Student: The target is a DUF302 domain-containing protein from Polyangiaceae.

Target sequence: MKEHNRHRLALIDARFGRSNSDSSDAEAFEAAFFRVCDEVIRPVMEDVAAELGKLGHSPRIETGKLLHEDEWISPTISLRLGMRGRGEDSGYAAFGVLRWGAQPEVLAWLLVPPTPFDLYRYAHPNDIQADNVEQLLVDAVEHIFAHC

Starting minibinder: SEAEKLIEEAIKQVKEIVKKYEDIDDRLPMIWFEDENGEAKVLIFIKEMTSDTLTLDIYLKDKDGDKYYFTRTVER

Co-folded model of the target and the binder:
Amino acid sequence: MKEHNRHRLALIDARFGRSNSDSSDAEAFEAAFFRVCDEVIRPVMEDVAAELGKLGHSPRIETGKLLHEDEWISPTISLRLGMRGRGEDSGYAAFGVLRWGAQPEVLAWLLVPPTPFDLYRYAHPNDIQADNVEQLLVDAVEHIFAHC
Amino acid sequence: SEAEKLIEEAIKQVKEIVKKYEDIDDRLPMIWFEDENGEAKVLIFIKEMTSDTLTLDIYLKDKDGDKYYFTRTVER
Repeated sequence: MKEHNRHRLALIDARFGRSNSDSSDAEAFEAAFFRVCDEVIRPVMEDVAAELGKLGHSPRIETGKLLHEDEWISPTISLRLGMRGRGEDSGYAAFGVLRWGAQPEVLAWLLVPPTPFDLYRYAHPNDIQADNVEQLLVDAVEHIFAHC
Repeated sequence: SEAEKLIEEAIKQVKEIVKKYEDIDDRLPMIWFEDENGEAKVLIFIKEMTSDTLTLDIYLKDKDGDKYYFTRTVER
């Protein structure tokens, strides 16, 4: 067998292994993520957003499209801070399903425009607890405010 | 290859961003990178950082739309 074809077969197998292992588990993982968004993440984001609103900021909770979402991280939920005096340039904290690795994970990250930073990873949506979400969101707010 | 060139340029960007934040911020940056035409895209996470090395988780979508995941250790 020619060497370039051996290499090509190895790449095909690596892609197949990820895709095939994802078929049924990925659907269940995504469904669990949507449930945890509704039951855990969004309620905590609403609480944090309410407190930011009392302080004069304009926070928004968004789902759907974020930078590079359709490539590797989908679905997502984010809290844009809407910082007073910053307009749309203020950062955000987000949770999303990172799909294309060895296993799906939930990634938590923040954006201090234009740079994203890694916050935390969860092996499964069911590992996401309200106290952890609150702590990560407050940490993200602190980090974004310090660098804006 | 074209994919390897893109990865090497993305790694160069990782090293630059790490230097920018290494004395300012304890959190690890993520890198979103694409080629000149937006046809191929790379996402890089820093899995581990030592005094000498970066261990990177690399997600690639090539220009044909095929997706790959691999880990690479590079000199800081």

Tutor: Every structure and outcome we discuss is a computed prediction, with no experimental check behind it.

Student: The first variant makes the binder edits L28I and L43Y. L28, in a loop, forms a backbone hydrogen bond with the target's D118, and L43, on strand 2, rests against the target's W72. What happens?

Tutor: It ranks far worse than the starting design, which remains the parent sequence. The model cannot place it confidently, so there are no new contacts to interpret, and either edit could be responsible.

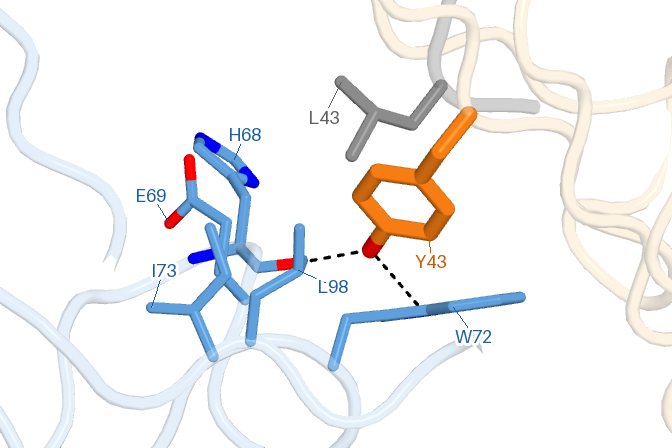
L43Y near the target's W72, I73 and L98, with the old side chain gray, the new one orange and target residues blue. Each close-up shows one of several predicted models, with close polar atoms joined by dashes; the text follows the consensus of the predictions, so the two can differ.

Student: What about Y59N with L60S, on strand 3? Y59 lies against the target's W72, L98, W100 and G101, while L60 only grazes W72.

Tutor: That pair ranks worse. N59 keeps only W100, and S60 makes no lasting contact. Asparagine probably cannot cover this greasy patch as a tyrosine ring does, though the serine may also cost something.

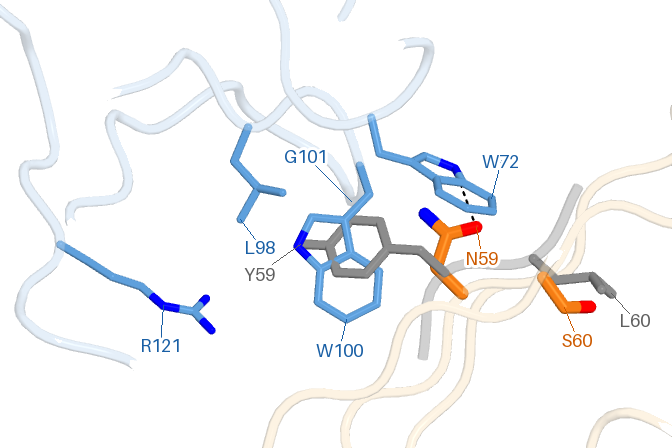
Y59N and L60S with the target's W72, L98, W100 and G101.

Student: Y69, on strand 4, sits against the target's G101. How does Y69L do?

Tutor: Far worse, with no reliable placement on the target. Glycine leaves its backbone exposed, and a flat ring may lie against that better than a branched leucine can.

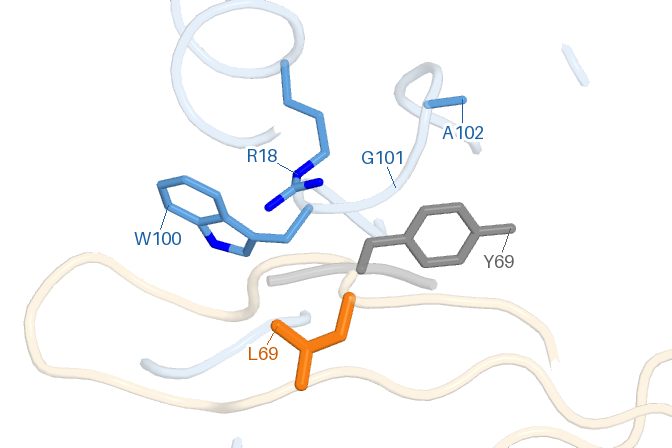
Y69L, laid onto the parent sequence's pose, near the target's W100, G101 and A102.

Student: Take I24F with M30I, both in the binder's loop. I24 touches the target's H147. M30 touches L107, W109, P116, F117 and D118, and hydrogen-bonds to P116 backbone to backbone.

Tutor: This ranks better and becomes the parent sequence. F24 now lies against the target's F117. I30 gives up L107 but keeps the rest, backbone bond included, and the binder's W32 leaves the target's L67. Aromatic packing at 24 or a stiffer side chain at 30 could explain the gain.

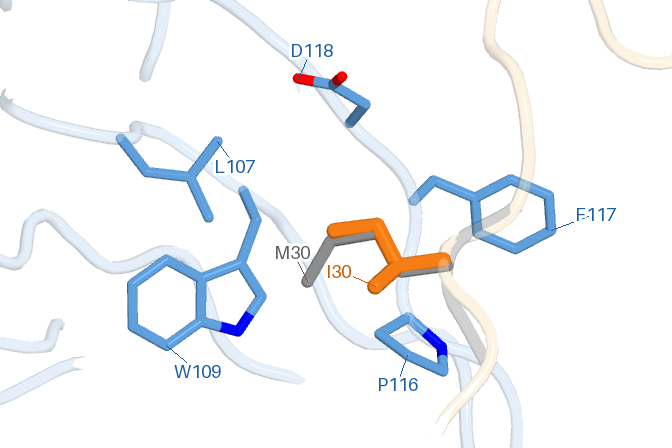
M30I among the target's L107, W109, P116, F117 and D118.

Student: And L28I alone, where leucine's contact is the backbone bond to the target's D118?

Tutor: It ranks far worse. The bond survives, although the binder's R27 loses the target's L119. That hardly explains so large a drop; perhaps branching next to the backbone strains the loop. This edit may also account for the first variant's result.

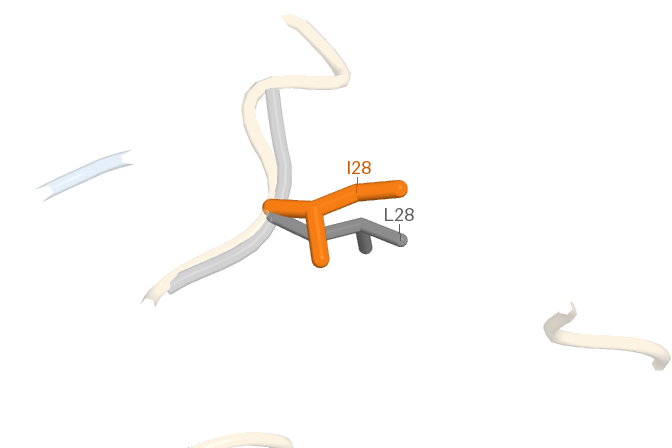
L28I, with no target residue close enough to be drawn.

Student: Suppose we combine W32M and L43V. W32, on strand 1, just brushes the target's W72, and L43 contacts W72 and I73.

Tutor: The combination ranks worse. M32 reaches the target's L67, H68 and P116, while V43 holds only W72. Both side chains shrink, so lost hydrophobic bulk may outweigh the new contacts, but I cannot say at which position.

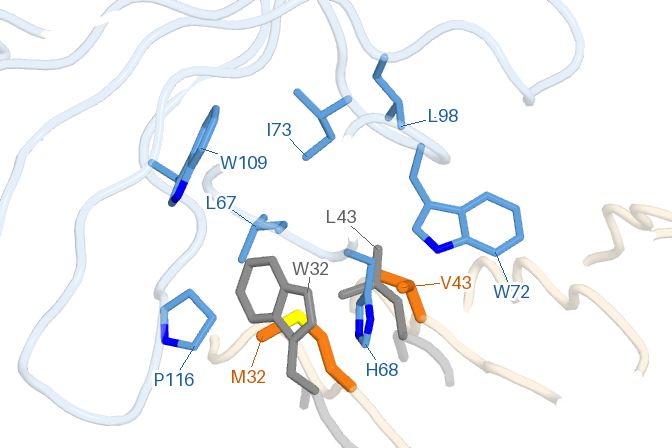
W32M and L43V with the target's L67, H68, W72, I73 and P116.

Student: How does L28W fare, at the residue whose backbone pairs with the target's D118?

Tutor: Worse than the parent sequence. Again the backbone bond stays. The binder's W32 regains the target's L67, but R27 loses F117. Since neither replacement adds a contact of its own, leucine may matter mainly for shaping the binder's loop.

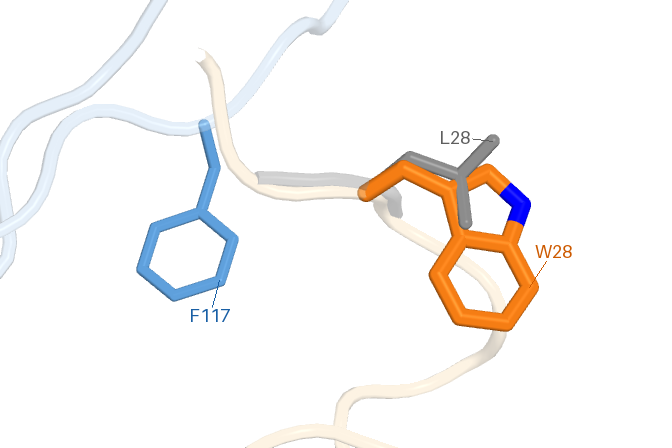
L28W near the target's F117.

Student: Its neighbor R27 lies along the target's F117, L119 and H143 and forms a salt bridge with D139. What does R27L do?

Tutor: It ranks better, so the parent sequence now carries L27. Leucine keeps F117 and H143 while giving up L119 and the salt bridge. A compact nonpolar group seems to suit these rings, and an exposed salt bridge often contributes little because water competes for both charges.

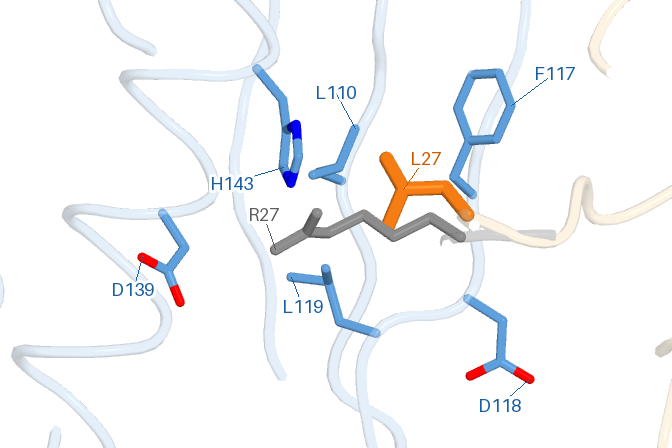
R27L beside the target's F117, L119, D139 and H143.

Student: Now I17L, in the binder's helix, with D57E, on strand 3. Neither old residue has a consistent target contact.

Tutor: Together they rank better, and both join the parent sequence. L17 still makes no steady contact, but the longer E57 forms a salt bridge with the target's R121, despite approaching the like-charged E105. The binder's W32 picks up L67, and its K47 comes near R121, another like-charge pairing. The bridge is a plausible cause, though leucine could also help by stabilizing the helix.

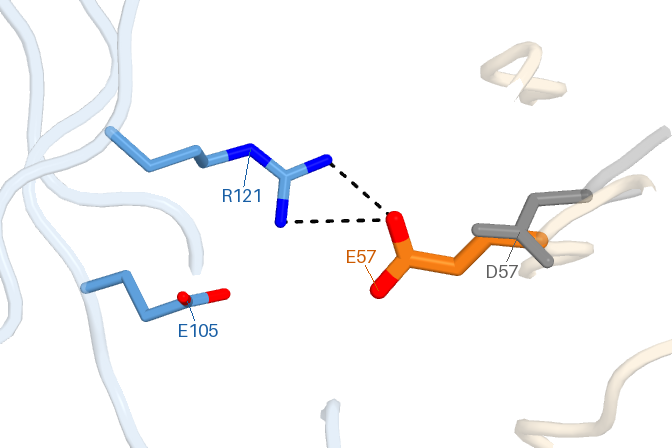
D57E with the target's E105 and R121.

Student: What follows from L27F and Y68Q? L27 touches the target's F117 and H143, and the binder's Y68 has no stable contact.

Tutor: The variant ranks far worse. F27 leaves F117 and meets L110, L119, D139 and H143, while Q68 skims the target's W100. The binder's I30 also loses W109. The larger ring may displace the loop, or removing Y68 may unsettle the binder's sheet.

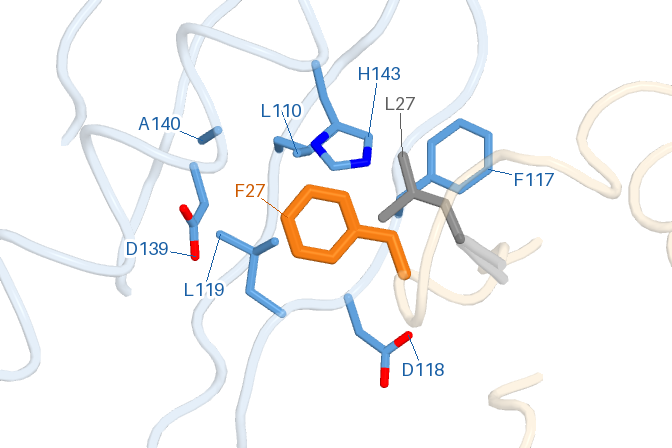
L27F amid the target's L110, F117, L119, D139 and H143.

Student: L43 currently leans on the target's W72. Where does L43F land?

Tutor: It ranks worse, even though F43 touches I73 and L98 as well as W72. The binder's Y59 loses L98, so the new ring may be crowding a useful neighbor. Touching more of the target need not mean fitting it better.

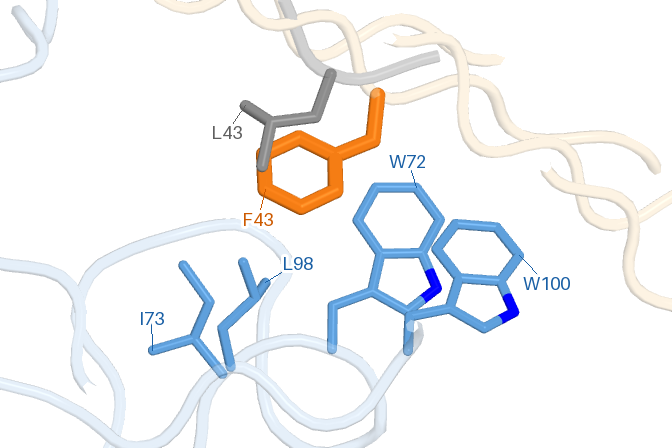
L43F with the target's W72, I73, L98 and W100.

Student: Further along strand 2, F45 covers the target's L98 and L107. What about F45V?

Tutor: That ranks worse. V45 loses both leucines and only brushes D118 and R121, and the binder's W32 slips off L67. Valine looks too short to reach the hydrophobic patch.

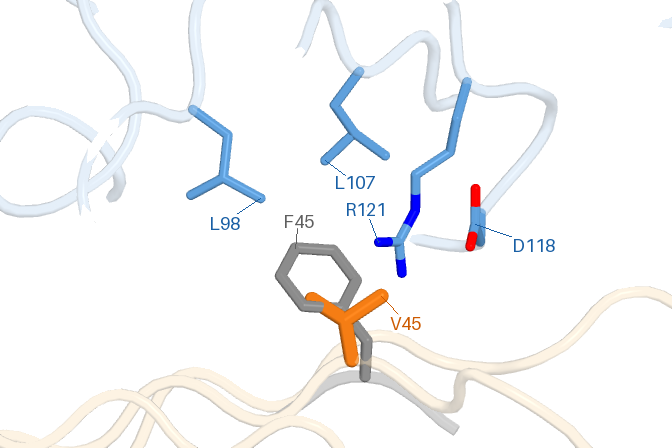
F45V near the target's L98, L107, D118 and R121.

Student: Consider F45R with K67W. F45 has those leucine contacts, and the binder's K67, on strand 4, rests on the target's W100.

Tutor: This one ranks far worse, and the binder shifts on the target. R45 makes a salt bridge with D118 but lies against the positive R121, while W67 stays on W100. Trading hydrophobic packing for a charge beside a like charge is a likely problem, though K67W may contribute.

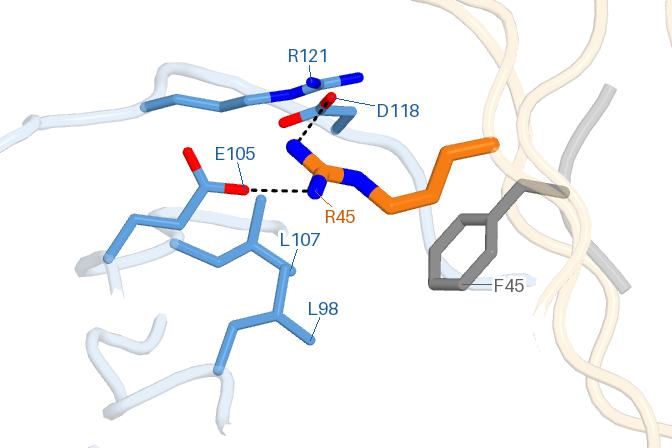
F45R among the target's L98, L107, D118 and R121.

Student: Back in the loop, D25 touches the target's H143 and hydrogen-bonds to H147. How does D25G compare?

Tutor: It ranks about the same, and the parent sequence keeps D25. Glycine has no persistent target contact, so the aspartate's interactions appear dispensable, or glycine's backbone freedom makes up for them.

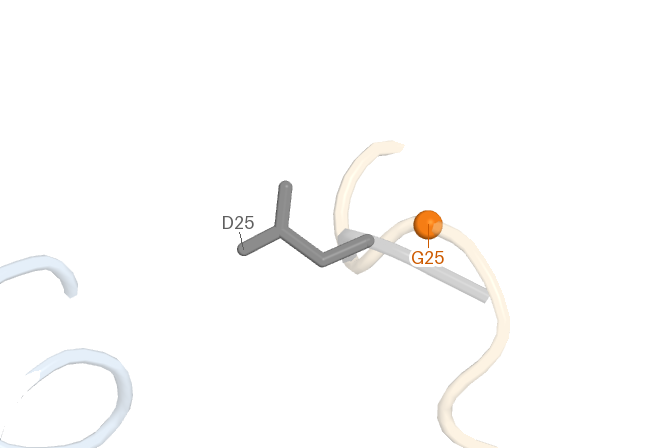
D25G, with the parent sequence laid onto the variant's pose and no target residue close enough to be drawn.

Student: What of Y21F with L60R? Y21, in the helix, contacts the target's T115 and F117 and hydrogen-bonds to T115. L60 is only just within reach of W72.

Tutor: The pair ranks worse. F21 keeps the packing but has no hydroxyl for the hydrogen bond. R60 remains marginal, and the binder's E34 gains a hydrogen bond to the target's H68. The missing hydroxyl may matter, but both variants that replace L60 rank worse, so that leucine could too.

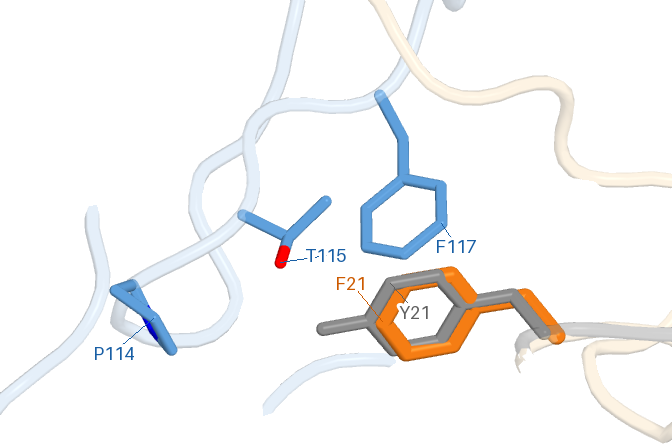
Y21F beside the target's P114, T115 and F117.

Student: Y69 now lies over the target's G101 and A102. What does Y69V give?

Tutor: A variant that ranks worse. V69 touches W100 instead, leaving both of those residues. Together with the leucine result, this suggests that the target's loop prefers tyrosine's reach and flat face to an aliphatic group.

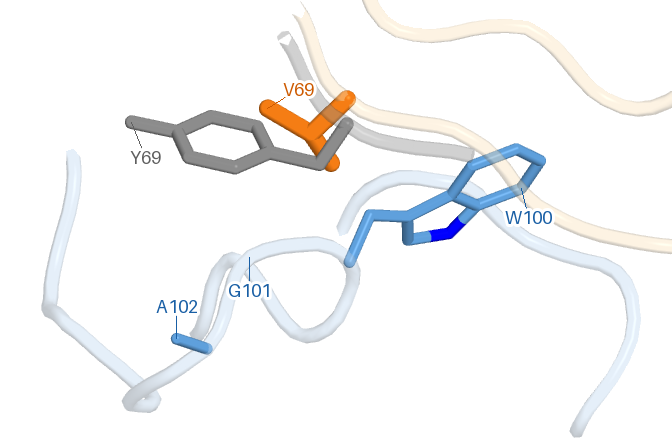
Y69V with the target's W100, G101 and A102.

Student: And F45M, where the ring meets the target's L98 and L107?

Tutor: It ranks worse. M45 keeps L107 and touches D118 and R121, but loses L98, and the binder's Y59 loses G101. Every replacement at 45 gives up L98, which suggests that phenylalanine is valuable for spanning both leucines.

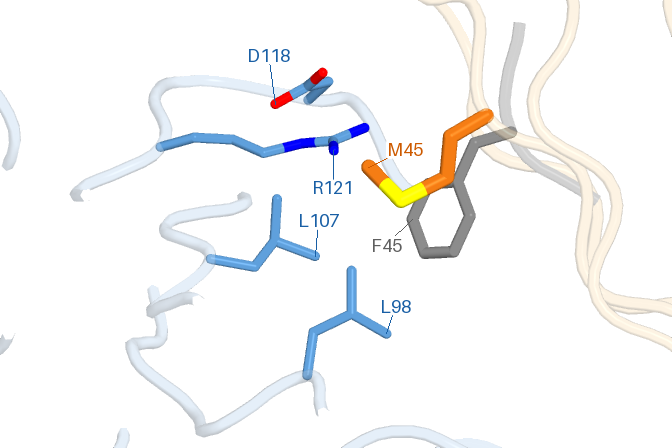
F45M near the target's L98, L107, D118 and R121.

Student: Another variant pairs L43A with E57W. L43 contacts the target's W72, and E57 has its salt bridge to R121, close to E105.

Tutor: That ranks far worse. A43 still touches W72, and W57 lies against R121 with no salt bridge. The binder's W32 moves from the target's L67 to I73, and Y59 loses G101. Reduced packing at 43 and the missing charge at 57 could both contribute.

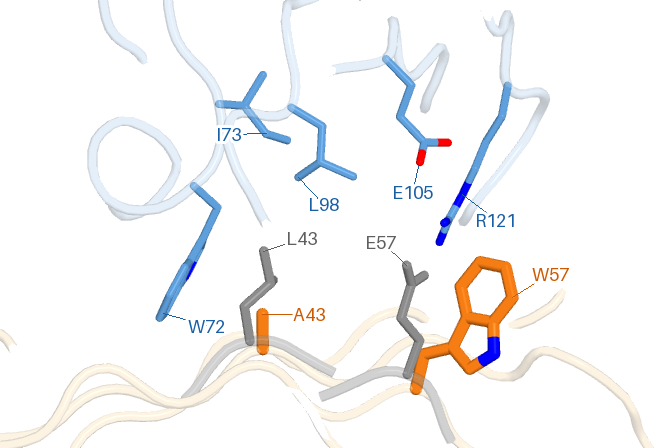
E57W and L43A with the target's W72, I73, L98, E105 and R121.

Student: What about E57L alone, replacing the glutamate that pairs with the target's R121 near E105?

Tutor: It ranks worse. L57 scarcely reaches R121, and the binder's Y59 loses L98 and G101. The edit removes any repulsion from E105, so the salt bridge seems worth more than that repulsion costs.

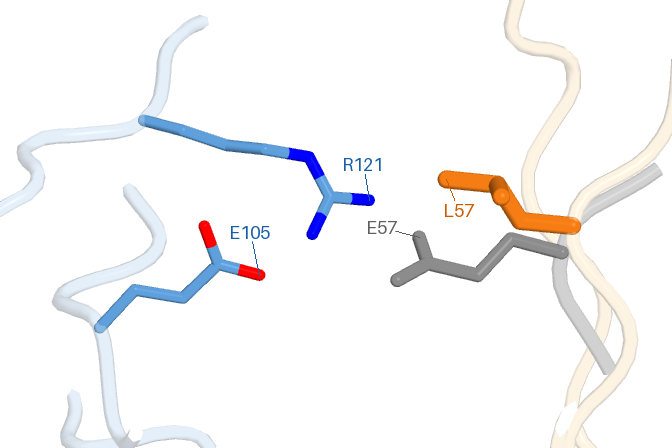
E57L beside the target's E105 and R121.

Student: Which design comes out on top, then?

Tutor: The parent sequence carrying I17L, I24F, R27L, M30I and D57E. It ranks far better than the start, and its predicted interface is confident.

Final sequence: SEAEKLIEEAIKQVKELVKKYEDFDDLLPIIWFEDENGEAKVLIFIKEMTSDTLTLEIYLKDKDGDKYYFTRTVER

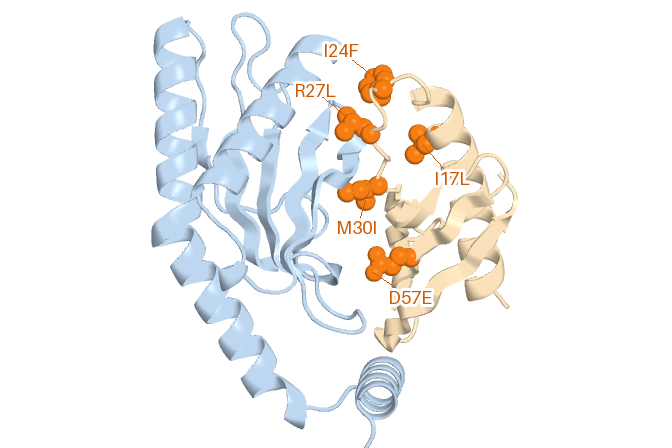
The final complex, with the target pale blue, the binder pale orange and side chains that differ from the start as orange spheres.

Student: So what does this target want from a binder?

Tutor: The predictions favor a loop that pairs its backbone with the target's strand, through binder positions 28 and 30 to D118 and P116. Around the target's F117, they favor the binder's Y21, F24, L27, P29 and I30. Leucine at 27 has direct support, whereas F24 and I30 are supported only as a pair, and P29 is untested. Position 28 prefers leucine to isoleucine or tryptophan, while D25 appears optional.

On the binder's sheet, they favor a medium-sized leucine at 43 against the target's W72, phenylalanine at 45 across L98 and L107, and tyrosine at 69 over G101 and A102. Tyrosine at 59, against W72, L98 and W100, and tryptophan at 32, against L67 and W72, also look useful, though each is only replaced alongside another edit. Position 57 favors a glutamate that reaches R121.

The predictions argue against replacing those aromatic rings with smaller or charged groups, enlarging 43, or making 57 nonpolar. Be wary, too, of a bulky ring at 27, and of any new contact that comes at the expense of a neighbor's packing.